Designing a nanobody against the bacterial toxin Doc

How does a binder grip a surface that is comfortable in water? This largely helical site on Doc mixes acidic and amide side chains with a few hydrophobic ones. Covering a polar group costs it contact with water, so a binder must offer it a new partner while also fitting the oily groups nearby.

Target sequence: MKRLSVEHIKQIHSFVIAETGGLEGIRDEGALESAVNTPFQTFDSTSLYKTIEAKAARLAYSIVKNHAFIDGNKRTGIMAMLLFLELNGAGRDCTDEELIHIGLGLADGSMDDQDLLNWILEESF

Starting nanobody: QLQLVESGGGLVQAGGSMRLSCAASRNIGNFITGWHRQAPGKQRELVAKISRISISYADSVKGRFTISRDNTKNTVYLQMNSLKVEDTAVYYCAALDTNEREPYWGQGTQVTVSS

Co-folded model of the target and the binder:
């Protein structure tokens, strides 16, 4: 399974800020590292997030929830999720309308990682 | 592990209405659930789906069909109005547990729309 490193997420964030505006900078390096590692946590030798899709959803959610960057957490989290899916052969399309909807849901707390997982899996249903 | 049983199919005249039900053997609240159909000589196609976050329809049925789900009864419904001969098909209930990769399928129920 291919993983995105903390450095990859920083590069994604820089790209997002360059393309769409906002403030550069990491608010909390430990929070960022935690968000990157959380999808791969185990309990009693069993993965907490079993599938590529579950891991991708958790990555996006954790980047936003942990507020790792000063700005652009939603856009960075969603982009990181989509790239992680693509790297692992589970890529899916995302329209601008879907991107806006997901971003708003993450921002106001109405969407969690299970909701993102449903969204990822719906395309192929 | 999960059993899906469709009911409600049969013969109906064009312009008529019909309601399909899909009873699941356990809770499906966290599943992506829906209906596919397969007409003679055609590929199986999505008709409608419902999840905890969305409802969507194939373009060919928008405005005529309504999907709903009662999680307390573990049942998915498809209300079909203004039926056309082109809606004739075997209708299959499907449910995908988001922790799994493959959906469960019912055995299908025949819907025949006569002119």
């Amino acid at each position: 399974m291919k993983r995105l490193s903390v450095e990859h997420i920083k590069q994604i964030h820089s790209f997002v800020i360059a393309e769409t505006g906002g403030l550069e900078g990491i608010r909390d390096e430990g929070a960022l590292e935690s968000a990157v590692n959380t999808p791969f946590q185990t309990f009693d030798s069993t993965s907490l997030y079993k599938t590529i899709e579950a891991k991708a959803a958790r990555l996006a959610y954790s980047i936003v929830k942990n507020h790792a960057f000063i700005d652009g957490n939603k856009r960075t989290g969603i982009m990181a999720m989509l790239l992680f899916l693509e790297l692992n052969g589970a890529g899916r399309d995302c329209t601008d309308e879907e991107l806006i909807h997901i971003g708003l849901g993450l921002a106001d707390g109405s969407m969690d990682d299970q909701d993102l997982l449903n969204w990822i899996l719906e395309e192929s249903f | 592990q999960l059993q899906l049983v469709e009911s409600g199919g049969g013969l109906v005249q064009a312009g008529g209405s019909m309601r399909l039900s899909c009873a699941a053997s356990r809770n499906i609240g966290n599943f992506i659930t829906g209906w596919h159909r397969q007409a003679p000589g055609k590929q199986r196609e999505l008709v409608a789906k419902i999840s905890r976050i969305s409802i969507s329809y194939a373009d060919s049925v928008k405005g005529r069909f309504t999907i709903s789900r009662d999680n307390t009864k573990n049942t998915v419904y498809l209300q079909m109005n203004s039926l056309k001969v082109e809606d004739t098909a075997v209708y299959y209930c499907a449910a995908l547990d988001t922790n799994e990769r493959e959906p469960y399928w019912g055995q299908g129920t025949q819907v025949t729309v006569s002119s």

Every structure and binding effect here comes from computation, not experiment. Each round mutates the incumbent, the best nanobody so far. Numbering is sequential along each chain, and CDR1 to CDR3 are the nanobody's binding loops.

Round 1. What does I32M+T33N+I53E do? In CDR1, I32 rests against target N118, L121, E122 and F125, and T33 grazes F125. In CDR2, I53 lies on target D115, N118, W119 and E122.

Result: Predicted affinity decreases sharply. M32 and N33 keep the old partners, but binder E53 finds no steady one, and framework residues H36 and L46 lose target F125. The acidic surface may repel the new glutamate.

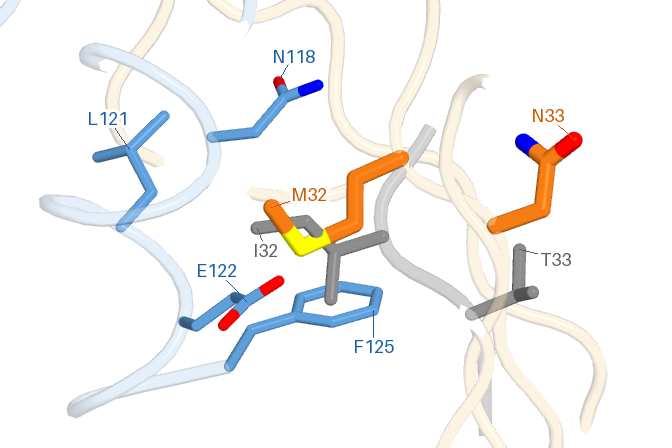
I32M and T33N beside target N118, L121, E122 and F125, with old side chains gray, new ones orange and target residues blue. Each close-up shows one of several predicted models, with close polar atoms joined by dashes; the discussion ignores those that don't recur across predictions.

Round 2. How does I32L+I53V+T98Y fare? It alters the same isoleucines along with CDR3's T98, which hydrogen-bonds to target Q114 and touches L117 and L121.

Result: There is a large decrease in predicted affinity, and the nanobody cannot be placed reliably. Tyrosine may be too bulky, though no contacts confirm this.

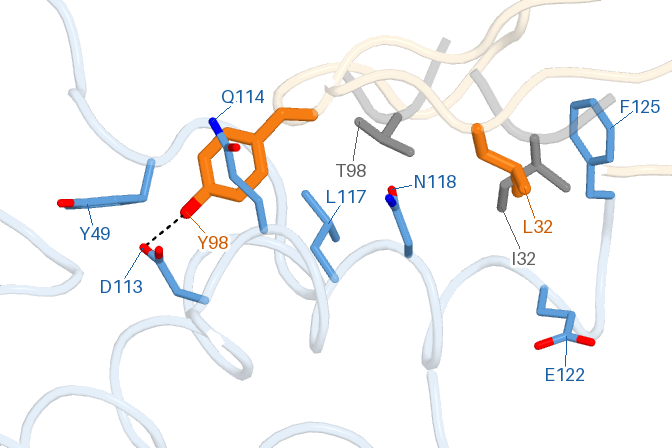
T98Y and I32L with target Q114, L117, N118 and F125.

Round 3. What about S51Y+R52Q+T98L? Besides changing T98, this replaces CDR2's S51, hydrogen-bonded to target E122, and R52, which forms salt bridges with target D112 and D115 and touches Q114 and N118.

Result: Predicted affinity decreases. Y51 meets target N118 and L98 covers L117, N118 and L121, but Q52 only brushes D115, and binder I53 loses most of its packing. Removing the positive charge is a likely cost.

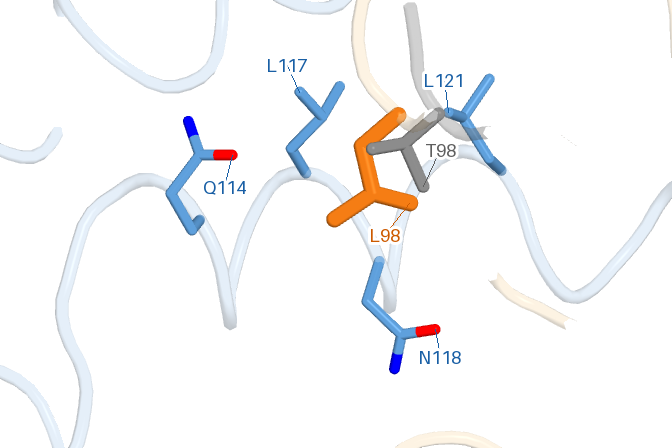
T98L with target Q114, L117, N118 and L121.

Round 4. What follows from G34I+S51N+R52H? The same CDR2 pair changes together with CDR1's G34, which just reaches target F125.

Result: Predicted affinity decreases steeply, with no dependable binding geometry. Histidine, short and mostly neutral, probably cannot reproduce arginine's salt bridges.

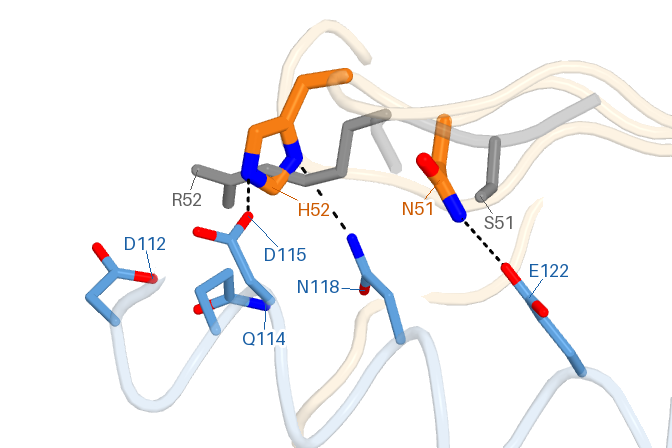
R52H and S51N with target D112, D115, N118 and E122.

Round 5. What happens with R52N+T98W? R52 pairs with the target's aspartates, while T98 sits against its Q114, L117 and L121.

Result: A large decrease in predicted affinity follows, and the complex is uncertain. Lost charge, tryptophan's bulk or both could be responsible.

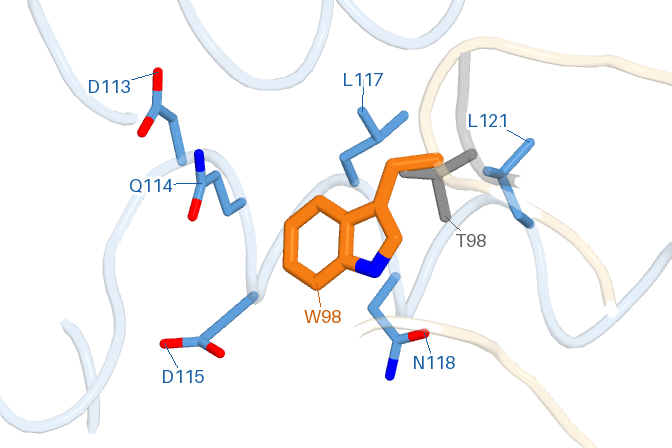
T98W with target Q114, L117, N118 and L121.

Round 6. What does I32N+S51Y change? I32 lies over the patch around target L121 and F125, and S51 bonds to target E122.

Result: Predicted affinity decreases greatly, even though N32 hydrogen-bonds to target N118 and Y51 to the backbone of Q114. Position 32 loses target L121 and E122, and binder L46 loses F125. The new bonds apparently do not repay the lost packing.

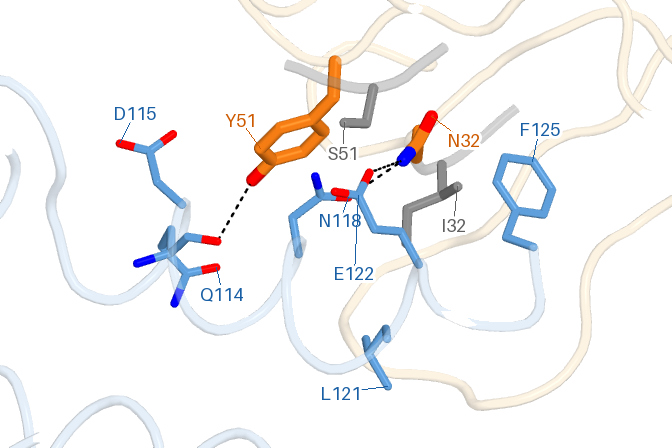
I32N and S51Y with target Q114, N118, L121, E122 and F125.

Round 7. How does R52K+I53M compare? It keeps a positive charge where R52 meets target D112 and D115, and a hydrophobic chain where I53 meets target W119 and its neighbors.

Result: Predicted affinity decreases. K52 pairs only with target D115, while M53 gains M111 but leaves W119 and E122. Arginine's broad charged tip may span the aspartates better than lysine's.

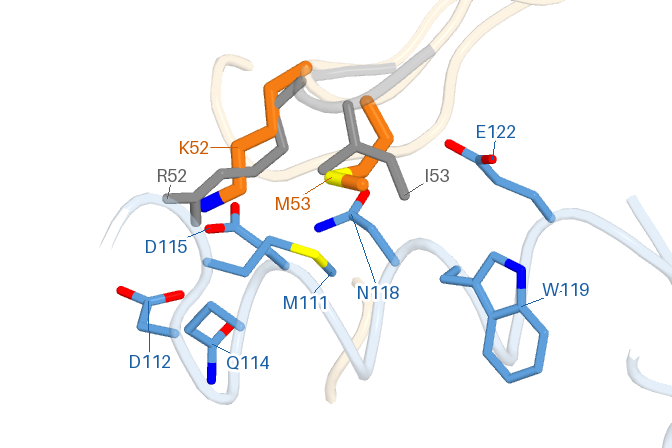
I53M and R52K with target M111, D112, D115, W119 and E122.

Round 8. What comes of I32V+T33V+R52P? I32 presses on target F125, T33 skims it, and R52 holds the target's aspartates.

Result: The decrease in predicted affinity is large, and no trustworthy arrangement emerges. Proline removes the charge and may also distort CDR2.

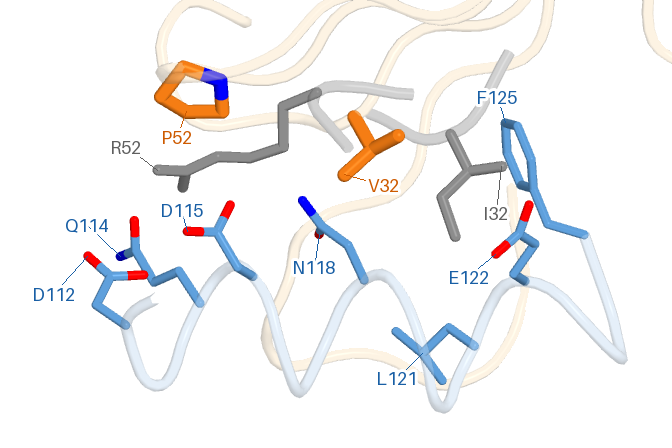
I32V and R52P with target D112, D115, L121 and F125.

Round 9. What is the effect of S51H+S54E+L96D? Both CDR2 serines hydrogen-bond to target E122, and CDR3's L96 leans on target F125.

Result: Predicted affinity decreases sharply, leaving the binding mode unclear. Carboxylates would plausibly be unwelcome beside both a glutamate and a hydrophobic ring.

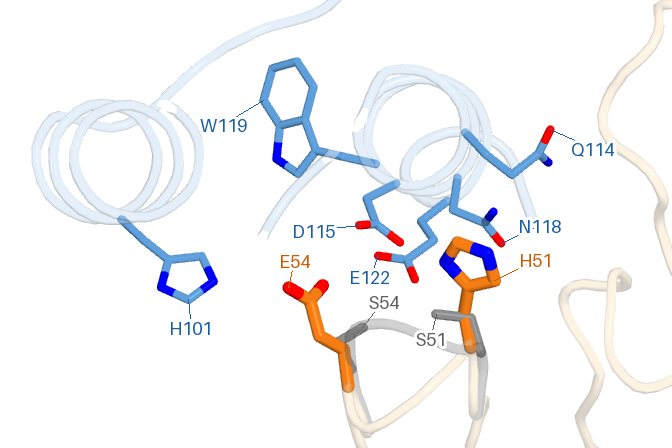
S51H and S54E, overlaid on the incumbent's pose, with target D115, N118, W119 and E122.

Round 10. How does R52V+A94F+T98Y perform? R52 pairs with the target's aspartates, CDR3's A94 touches target F125, and T98 bonds to target Q114.

Result: Predicted affinity decreases by a wide margin. Without a reliable complex, lost charge and aromatic crowding remain guesses.

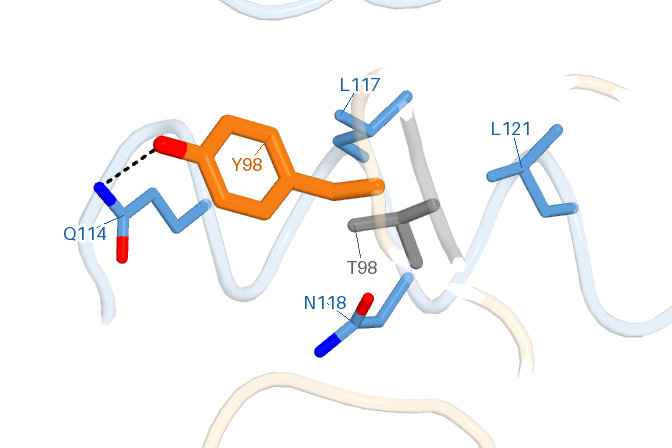
T98Y with target Q114, L117, N118 and L121.

Round 11. What does N30T+G34W do in CDR1? N30 makes only glancing contact with target N118, as G34 does with target F125.

Result: Predicted affinity decreases. T30's backbone bonds to target Q114, W34 reaches F125, and binder N99 bonds to the target backbone at L48 and K50. However, binder H36 and L46 lose F125, suggesting that tryptophan displaces existing packing.

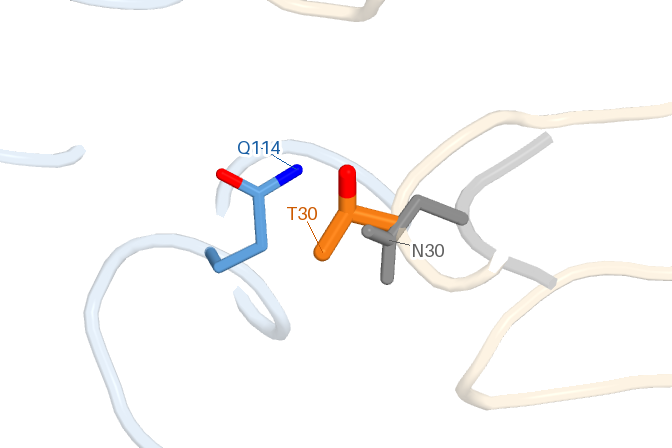
N30T with target Q114.

Round 12. What about S51K+R52Y+A95M? S51 and R52 engage the target's acidic side chains, while CDR3's A95 scarcely reaches target F125.

Result: Predicted affinity decreases steeply, and the nanobody's placement is doubtful. Losing arginine is a possible cause, but there are no contacts to judge by.

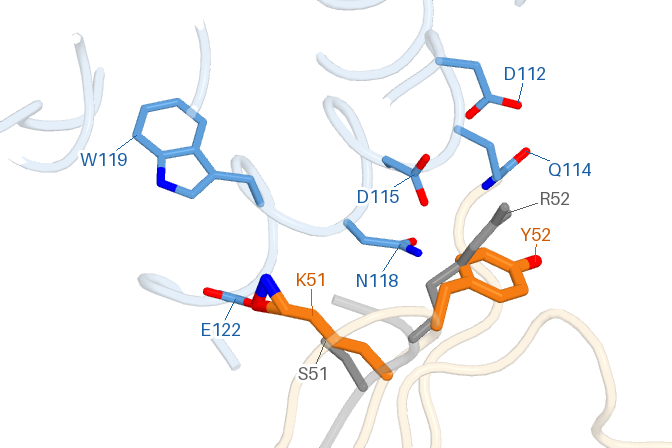
R52Y and S51K with target D112, D115, N118 and E122.

Round 13. What comes of S51T+T98L? S51 bonds to target E122, while T98 bonds to target Q114 and touches L117 and L121.

Result: Predicted affinity increases, and this design replaces the starting one as incumbent. Binder T51 hydrogen-bonds to target N118 and rests against it, while L98 covers L117, N118 and L121. A closer fit around N118 may help, though neither mutation is tested alone. T98L also appears in round 3, so the different outcomes trace to binder positions 51 and 52.

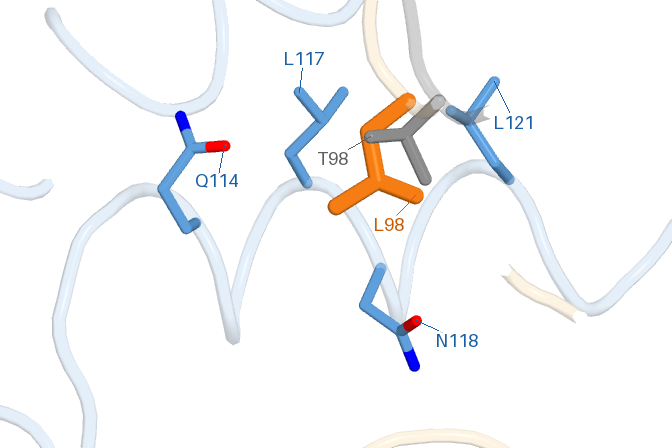
T98L with target Q114, L117, N118 and L121.

Round 14. How does I32W+K49L+T51V fare? I32 lies on the target's hydrophobic patch, CDR2's K49 bonds to the backbone of target E122 and touches F125, and binder T51 bonds to target N118.

Result: Predicted affinity decreases greatly, and no convincing complex forms. Leucine and valine side chains cannot hydrogen-bond, and tryptophan may crowd the patch.

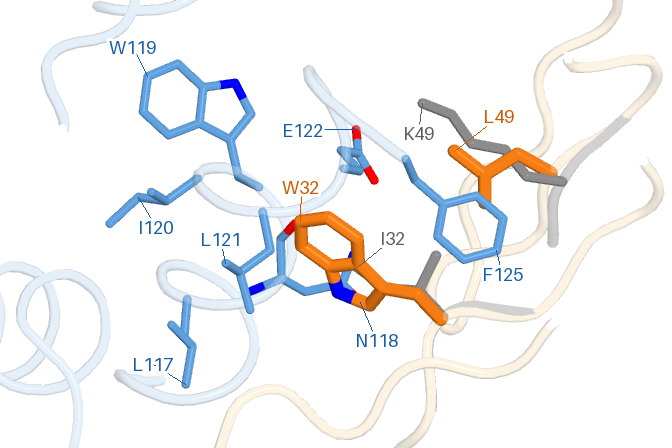
I32W and K49L, overlaid on the incumbent's pose, with target N118, L121, E122 and F125.

Round 15. What happens with R52I+L98K? R52 pairs with target D112 and D115, and L98 covers target L117, N118 and L121.

Result: A large decrease in predicted affinity comes with an unresolved binding mode. The chemistry seems reversed, with an oily group facing acids and a charge facing leucines.

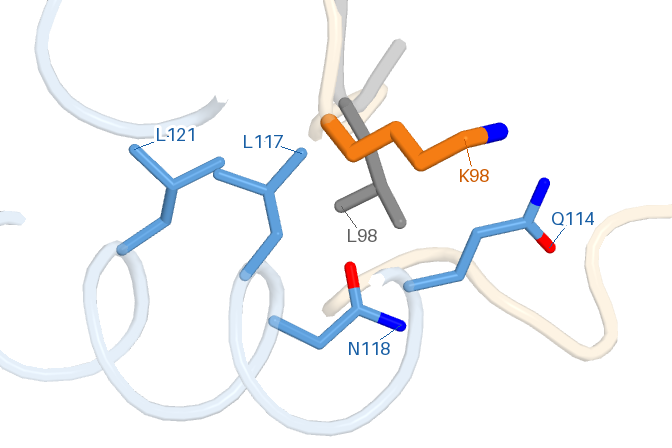
L98K with target Q114, L117, N118 and L121.

Round 16. What does E100I+R101K+P103V do in CDR3? E100 and P103 have no steady target partner, and R101 only grazes target I52.

Result: Predicted affinity increases, and all three mutations join the incumbent. I100 rests on target K50, K101 forms a salt bridge with target E53 and touches L121, and binder N99 gains a hydrogen bond to Q114. V103 makes no lasting contact. The gain may reflect a wider interface and less negative charge near an acidic site.

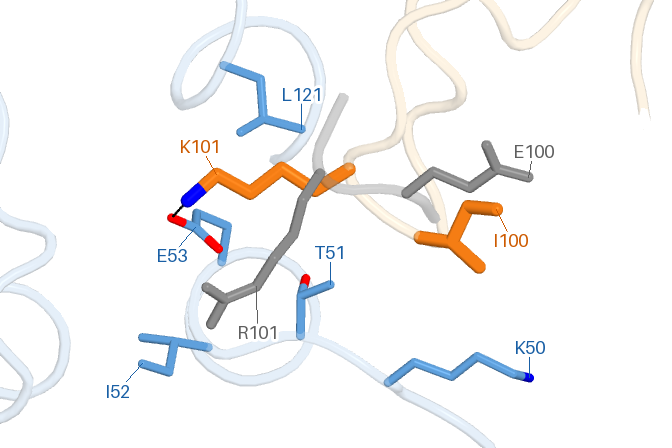
R101K and E100I with target K50, T51, I52, E53 and L121.

Round 17. What follows from G29Y+S54T+L98T? CDR1's G29 has no steady target partner, S54 bonds to target E122, and L98 covers target L117, N118 and L121.

Result: Predicted affinity increases, making this the incumbent. The restored T98 keeps leucine's partners and hydrogen-bonds to target Q114 and N118, as binder N30's backbone now does too. T54 retains the E122 bond, while binder T51 loses its N118 bond and I53 leaves N118 and W119. The new bonds may outweigh those losses. Y29 has no stable contact, so any contribution from it is unexplained.

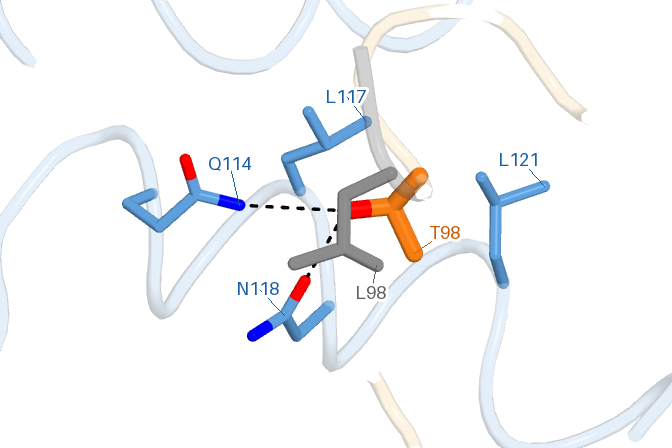
L98T with target Q114, L117, N118 and L121.

Which design is best overall? It is the round 17 design, G29Y+S51T+S54T+E100I+R101K+P103V relative to the start, with a large overall increase in predicted affinity and a confidently modelled interface.

Final sequence: QLQLVESGGGLVQAGGSMRLSCAASRNIYNFITGWHRQAPGKQRELVAKITRITISYADSVKGRFTISRDNTKNTVYLQMNSLKVEDTAVYYCAALDTNIKEVYWGQGTQVTVSS

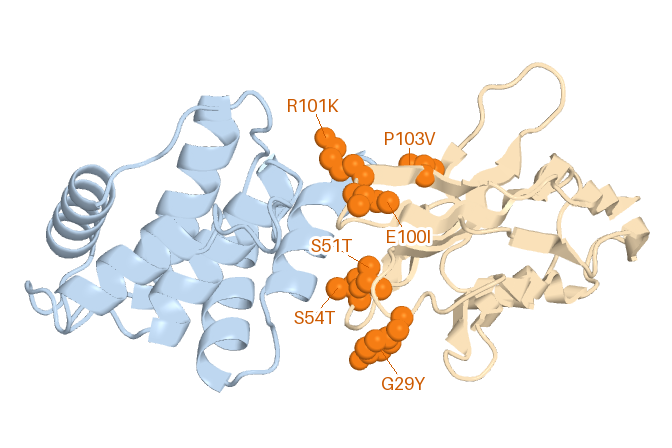
The whole final complex, with the target pale blue, the binder pale orange and side chains that differ from the start as orange spheres.

What does this target want from a binder? Because mutations always come in groups, preferences at single positions are inferences. The predictions favor arginine at binder position 52, facing target D112 and D115: every design that replaces it, even with lysine, does worse. They also favor keeping binder I32, H36, L46, K49, A94 and L96 around target F125, and isoleucine at binder position 53.

Along the target's Q114, N118 and E122, they favor compact hydroxyl-bearing side chains, with threonine at binder positions 51, 54 and 98, although leucine also serves at 98. At the edge, they favor a hydrophobic residue at 100 against target K50 and lysine at 101 beside target E53.

The predictions argue against acids at binder positions 53, 54 and 96, large side chains at 34 and 51, and aromatics or lysine at 98. Added contacts look most useful when the arginine's salt bridges and the packing around target F125 stay intact.